# Substitution by substitution: a nanobody for a ChrR-like cupin

The target is a bacterial ChrR-like cupin domain-containing protein.

Target sequence: MSDSQSESRPRVSYVHAGEKPFVDVKAQMQGDRRISVWLKMMNLTPERAFFHTRYDPGLVLQRHSHHSHHYVFVIRGDVRFDGEHCRAGSLIELPEGASFGPIVVGESGAETIEVYFGDCRPIPADLQEWEAIKQERGITELPNPELDVPDWFGERTD

Starting nanobody, numbered sequentially along the chain: EVQLQESGGGLVQAGGSLRLSCAASGRISDDYRMGWFRQAPGKEREFVAEITLITGNTYYADSVKGRFTISRDNAKNTVYLQMNSLKPEDTAVYYCAALGSLFLKKDYWGQGTQVTVSS

Here is the predicted structure of the unmutated complex.
């Protein structure tokens, strides 16, 4: 194999809103309502992830962390992270391993931009707290929808 | 990859009992829930029972509460469903599942075992 040109220039790449769908990645019943987390995975590589996230109104999600430094920017609606009220325009910075939550989404829902500098998969941080919240709020988790992701995006096995 | 295998299904008369088992081929993280779903012909798959691995808390569908008991082996990797006072309405394929606590995690499903309750 011969490679007469080994250097490449940095390239601009584009992902437009219509190119990626919102996919349901987490569903649960809160009372009689089916509540979901929706992700538009605009960039997903082993090194970085960029999600446009849509939270259904009233969603409650457990405290969790990530193995990567990441940012959450609220672009619409409002959410509370461990009681901290974050409205549109808020930026949350999470160092690797930092946990946040529980997440409580406002009555109008919320949308965020989430940028990960590494592994984007969430890690539960307090399962006892989550069990208590589920009982208190009448939450029943549903099976996770099947994901169409690259082969390298494997499951964690502990 | 973890695989789930159900066993213990069969034909039983109304009022009888069966015990279903679900063996996992590998380690399942404590942040998973394990449980049972069922699907009768022409119906949607429905929740039956689950047990959380970290707490041992159990949850049941109203239609089976008081009649079915979910449990797990302390040595791990196996979950049971004790089904008592069976009714013809319990006739279905029963699926074992291991369900992730958060999202972007894989759920595992068994291939199912038939339970048939005759009058």
């Amino acid at each position: 194999m011969s490679d007469s040109q080994s250097e490449s220039r940095p390239r601009v790449s584009y992902v437009h809103a219509g190119e990626k769908p919102f996919v349901d990645v987490k569903a649960q019943m809160q009372g009689d309502r089916r509540i979901s987390v929706w992700l538009k995975m605009m960039n997903l590589t082993p090194e970085r992830a960029f999600f446009h996230t849509r939270y259904d109104p009233g969603l409650v999600l457990q405290r969790h962390s990530h193995h990567s430094h990441h940012y959450v920017f609220v672009i619409r609606g409002d959410v509370r992270f461990d009681g901290e009220h974050c409205r549109a325009g808020s930026l949350i910075e999470l160092p690797e391993g930092a946990s946040f939550g529980p997440i409580v989404v406002g009555e109008s829902g919320a949308e965020t931009i989430e940028v990960y500098f590494g592994d984007c998969r969430p890690i539960p941080a307090d399962l006892q707290e989550w069990e208590a919240i589920k009982q208190e709020r009448g939450i029943t988790e549903l099976p996770n929808p099947e994901l169409d992701v690259p082969d390298w995006f494997g499951e964690r096995t502990d | 990859e973890v695989q789930l295998q159900e066993s213990g299904g069969g034909l039983v008369q109304a009022g009888g009992s069966l015990r279903l088992s679900c063996a996992a081929s590998g380690r399942i993280s404590d942040d998973y829930r394990m449980g049972w779903f069922r699907q009768a012909p022409g119906k949607e798959r429905e929740f039956v029972a689950e047990i959380t691995l970290i707490t041992g808390n159990t949850y049941y569908a109203d239609s089976v509460k008081g009649r079915f008991t979910i449990s797990r082996d302390n040595a791990k990797n196996t979950v049971y469903l004790q089904m008592n006072s069976l009714k013809p309405e319990d006739t279905a394929v029963y699926y074992c599942a291991a369900l992730g606590s958060l999202f972007l995690k894989k759920d595992y499903w068994g291939q199912g075992t038939q339970v048939t309750v005759s009058s």

All structures and binding effects described here come from a structure prediction model, not from laboratory measurements.

## Step 1: What does L104D do in the binder's CDR3?

Result: predicted binding is much weaker. The binder's L104 rests against the target's L39, R121, P122 and F153, whereas the aspartate variant finds no reliable binding position. Placing a negative charge on this largely nonpolar patch probably costs too much in lost hydration. The starting design remains the running best.

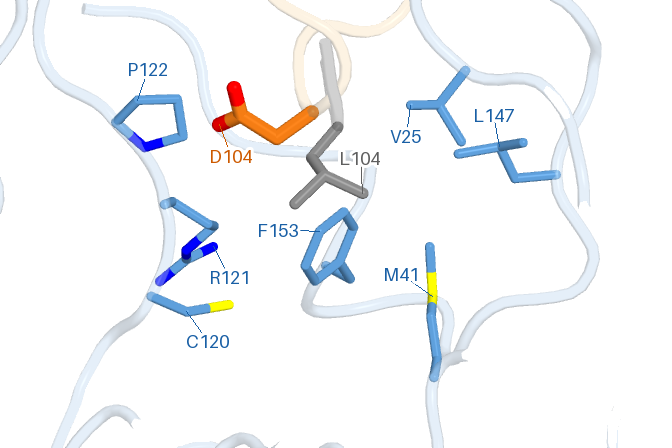
L104D beside target R121, P122 and F153, with the old side chain in gray, the new one in orange and target residues in blue. These views use one predicted model apiece and draw its polar contacts as dashes; the discussion ignores those that don't recur across predictions.

## Step 2: How do D30E in CDR1 and Y108D in CDR3 fare together?

Result: predicted binding is essentially unchanged, and neither is kept. Binder position 30 only grazes the target's L127 with either acid. The binder's Y108 forms a hydrogen bond with target E155, while aspartate has no lasting contact. That bond appears dispensable, at least in this pairing.

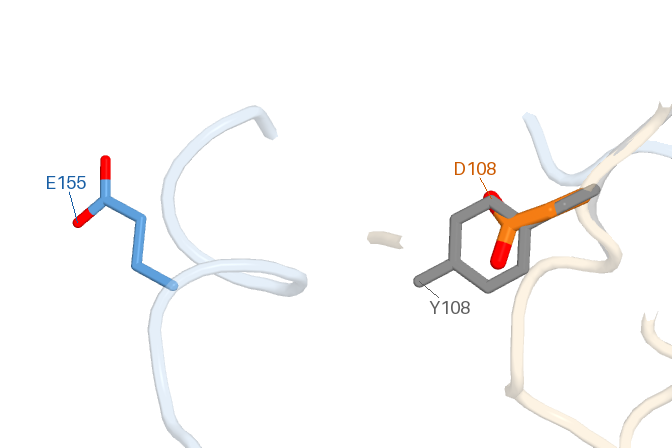
Y108D shown with target E155.

## Step 3: What follows from D107S in CDR3?

Result: the substitution is computed to be about neutral and is not kept. The binder's D107 makes a hydrogen bond to the backbone of target N144, a residue the shorter serine merely brushes. Either the bond contributes little, or shedding the charge offsets its loss.

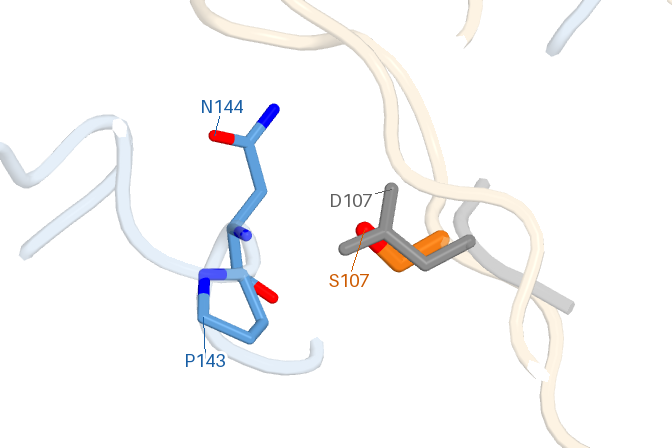
D107S next to target P143 and N144.

## Step 4: What happens with L102R and K106V, both in CDR3?

Result: the pair is computed to be highly unfavorable and is discarded. The binder's L102 nestles among target L61, Q62, H64 and P122 to P124, with a backbone hydrogen bond to N144, while K106 lies against target E155. The variant has no dependable docked structure. A long, charged arginine in leucine's snug site is a plausible cause, but removing a lysine beside an acid could also contribute.

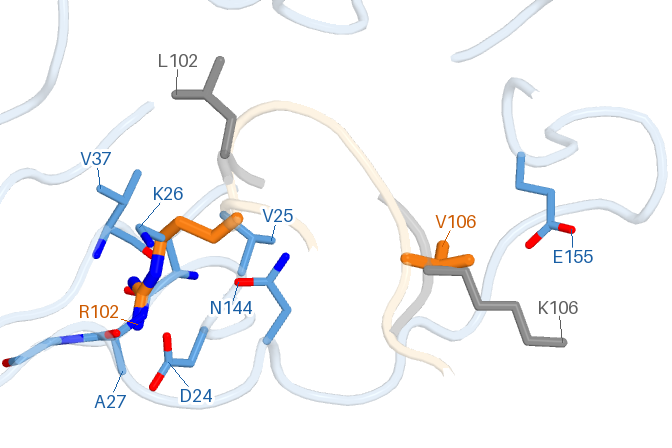
L102R and K106V laid onto the earlier design's pose, with target residues including V25, K26, N144 and E155.

## Step 5: Does R27N in CDR1 make a difference?

Result: predicted binding stays about level, so R27 remains. Neither side chain holds a steady contact with the target, which likely explains the indifference. Elsewhere, the binder's L102 loses touch with target I123 at no evident cost.

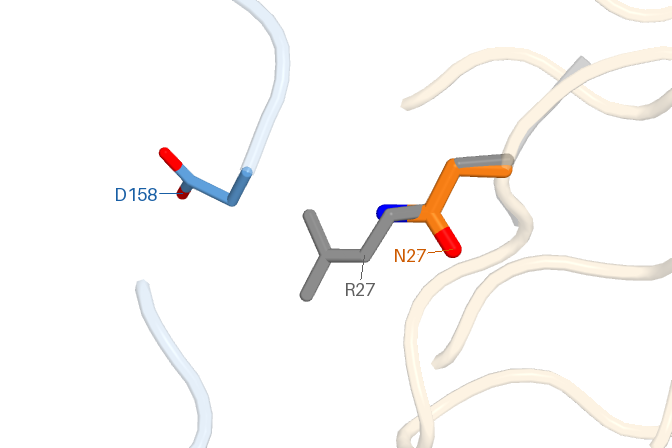
R27N shown with target D158.

## Step 6: What is the effect of G100A in CDR3?

Result: predicted binding is improved, and G100A enters the running best. Both glycine and alanine only skim target N144, and the binder's S101 loses a hydrogen bond to target Q62, so the contacts do not explain the gain. One possibility is that alanine, being less flexible than glycine, helps hold the loop in its bound shape.

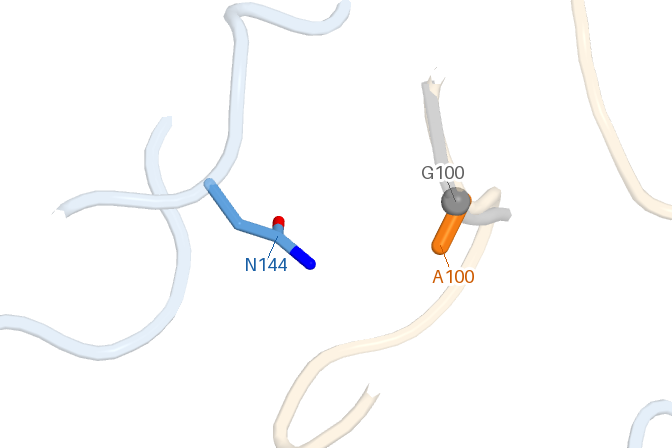
G100A next to target N144.

## Step 7: How does R27K in CDR1 compare?

Result: there is no appreciable change in predicted binding, and the running best stands. The binder's R27 now has a glancing contact with target D158, which lysine does not maintain. With asparagine also neutral, this position seems peripheral.

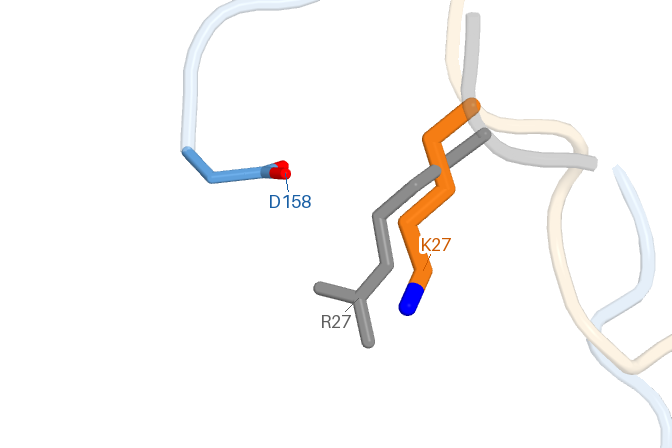
R27K shown with target D158.

## Step 8: What does L104N do in CDR3?

Result: predicted binding is roughly unchanged, and leucine stays. The binder's L104 touches target L39, P122 and F153. Asparagine instead lies against R121 and F153 and forms a hydrogen bond with the F153 backbone, while neighboring binder residue F103 picks up L39. These gains may compensate for the lost nonpolar contact. Unlike aspartate, asparagine is uncharged and can donate a hydrogen bond.

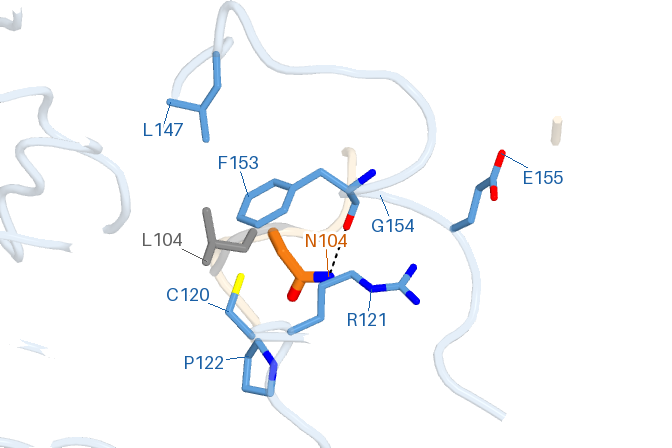
L104N among target residues including R121, P122 and F153.

## Step 9: What comes of D107N in CDR3?

Result: D107N is predicted to stabilize the complex and joins G100A in the running best. Asparagine preserves the hydrogen bond to the backbone of target N144. The binder's A100 gains a backbone hydrogen bond to N144 and its S101 bonds to target E141, although some contacts disappear, including the bond from binder Y59 to target E131.

Removing a negative charge near target E146 may help. Serine also removed that charge but gave up the N144 bond, which could be why it only broke even.

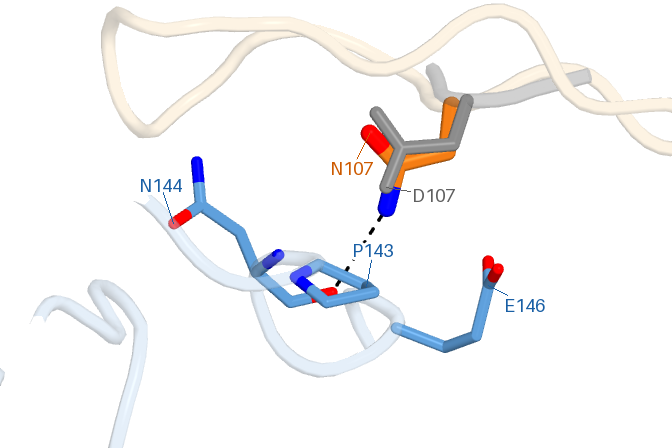
D107N with target P143, N144 and E146.

## Step 10: How do T55N in CDR2 and K106D in CDR3 play out?

Result: predicted binding is reduced, and both are dropped. The binder's T55 sits against target E131, whereas asparagine only grazes Q128 and E131. Binder position 106 likewise draws away from target G154, and the hydrogen bond between binder W109 and target E146 is lost. Looser packing could be responsible, as could a new acid near target E155; this pair cannot separate the two.

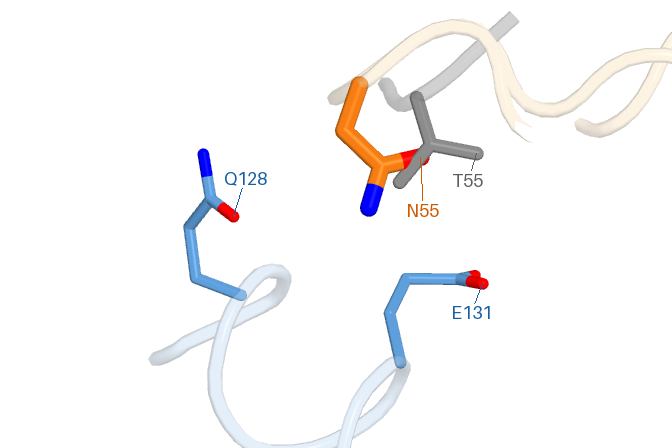
T55N beside target Q128 and E131.

## Step 11: What does F103Q bring to CDR3?

Result: F103Q is predicted to destabilize the complex, so phenylalanine stays. The binder's aromatic ring covers target V25, K26, V37 and L39. Glutamine retains only V25 from that group and touches P122, while the bonds from binder A100 to target N144 and binder S101 to target E141 disappear. A flexible polar side chain is probably a poor cover for this hydrophobic surface.

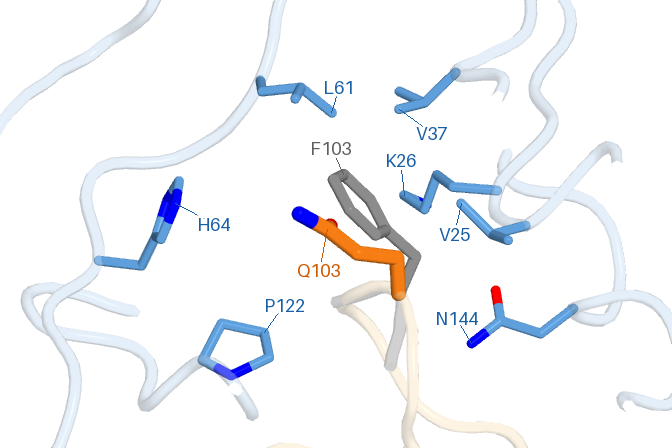
F103Q with target residues including V25, K26, V37 and P122.

## Step 12: How does L104S fare in CDR3?

Result: predicted binding is weaker, and the substitution is set aside. In the running best, the binder's L104 meets target L39, F51 and F153. Serine touches R121 and F153 but lacks the bond that asparagine made to the F153 backbone. The binder's L102 also loses target H64, and F103 loses K26 and V37, suggesting that a small residue here loosens the neighboring packing.

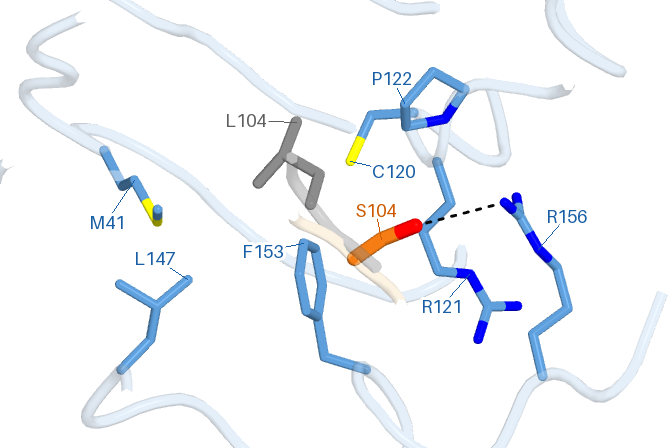
L104S near target residues including R121, P122 and F153.

## Step 13: What about D30S in CDR1 with I54V in CDR2?

Result: the pair leaves predicted binding about where it was and is not carried forward. Binder position 30 still just brushes target L127. Valine at binder position 54 reaches the same L127 and E131 as isoleucine, so this helical surface seems to tolerate a slightly smaller hydrophobic partner.

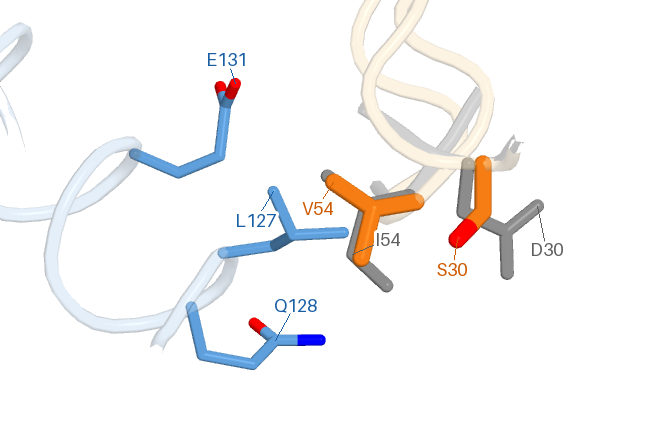
I54V and D30S with target L127, Q128 and E131.

## Step 14: What do L99F and S101F do together in CDR3?

Result: predicted binding is sharply reduced, and neither is kept. Binder position 99 contacts target P143 with either side chain. The binder's S101 makes hydrogen bonds to target E141 and, through its backbone, K26; phenylalanine loses these and presses against L127, W130 and E141. Binder residues D31, I54 and T55 also lose contacts with the target's L127 and E131. A ring at 101 may wedge the surfaces apart, though L99F could share the blame.

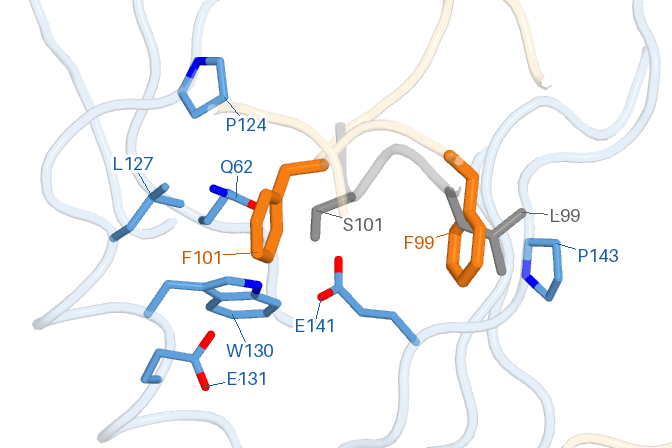
S101F and L99F with target residues including L127, W130, E141 and P143.

## Step 15: What is the effect of L104I in CDR3?

Result: the swap is computed to be unfavorable, so leucine stays. Isoleucine at binder position 104 keeps target L39 and F153 but trades F51 for P122. It branches closer to the backbone than leucine and may fit less well. Since asparagine was tolerated, shape and compensating bonds appear to matter alongside hydrophobicity.

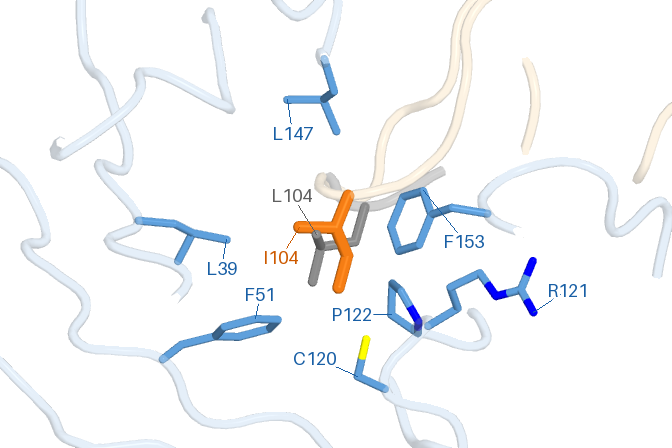
L104I among target residues including L39, F51, P122 and F153.

## Step 16: How do I54F in CDR2 and F103Y in CDR3 compare with the running best?

Result: predicted binding is stronger, and both enter the running best. The binder's F54 keeps target L127 and exchanges E131 for Q128. Its Y103 covers the same V25, K26, V37 and L39 as phenylalanine did. Meanwhile, binder S101 gains hydrogen bonds to target Q62 and W130, and to N144 through its backbone. The new rings may seat the loops better, but neither was tried alone, so the credit belongs to the pair.

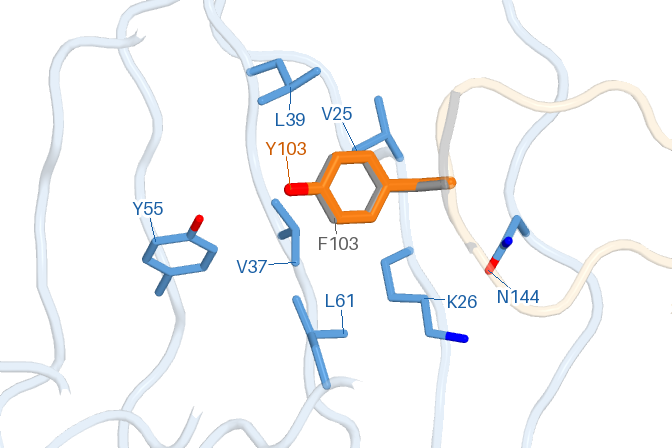
F103Y with target residues including V25, K26, V37 and L39.

## Step 17: What does S101N do in CDR3?

Result: predicted binding is weaker, and serine is retained. Asparagine at binder position 101 keeps the backbone hydrogen bond to target K26 but loses the bonds to Q62, W130, E141 and N144, simply resting against E141. New bonds elsewhere, including binder Y32 to target E155, do not make up the difference. The site probably suits a compact hydroxyl, a reading consistent with the phenylalanine variant.

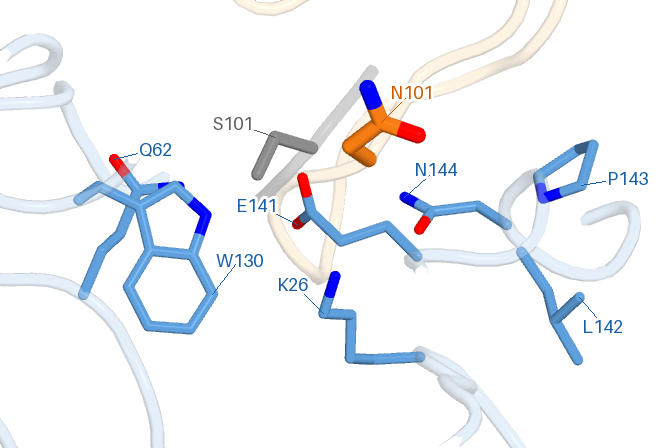
S101N with target residues including K26, Q62, W130, E141 and N144.

## The final design

The best design overall comes from step 16 and carries I54F, G100A, F103Y and D107N. Its predicted binding is far stronger than that of the start, and its interface is modelled with confidence.

Final sequence: EVQLQESGGGLVQAGGSLRLSCAASGRISDDYRMGWFRQAPGKEREFVAEITLFTGNTYYADSVKGRFTISRDNAKNTVYLQMNSLKPEDTAVYYCAALASLYLKKNYWGQGTQVTVSS

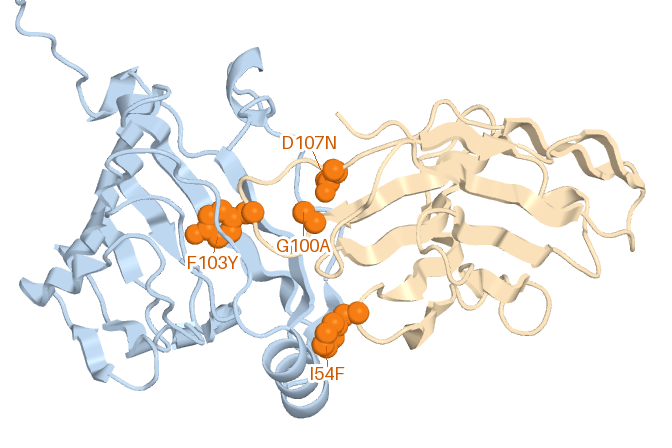
The whole final complex, with the target in pale blue, the binder in pale orange and side chains that differ from the start as orange spheres.

## What this target wants from a binder

The predictions favor a CDR3 with a closely fitted hydrophobic core. Binder L102 lies against target Q62, H64, P122 and P124, an aromatic ring at 103 covers V25, K26, V37 and L39, and L104 meets L39, F51 and F153. Asparagine is the only replacement tried at 104 that holds level.

Around that core, the models favor small or uncharged residues: alanine at binder position 100, serine at 101 bonding to target Q62, W130 and E141, and asparagine at 107 bonding to target N144 and E146. In CDR2, a hydrophobic residue at 54 meets target L127, with phenylalanine favored in combination with Y103. Binder T55 against target E131, L99 and F37 against P143, and the R33 salt bridge to E141 also persist, though none was changed alone. Binder positions 27 and 30 appear tolerant.

The predictions argue against aspartate, serine or isoleucine at binder position 104, glutamine at 103 and larger side chains at 101. They also disfavor L102R with K106V, T55N with K106D, and L99F with S101F, each judged only as a pair.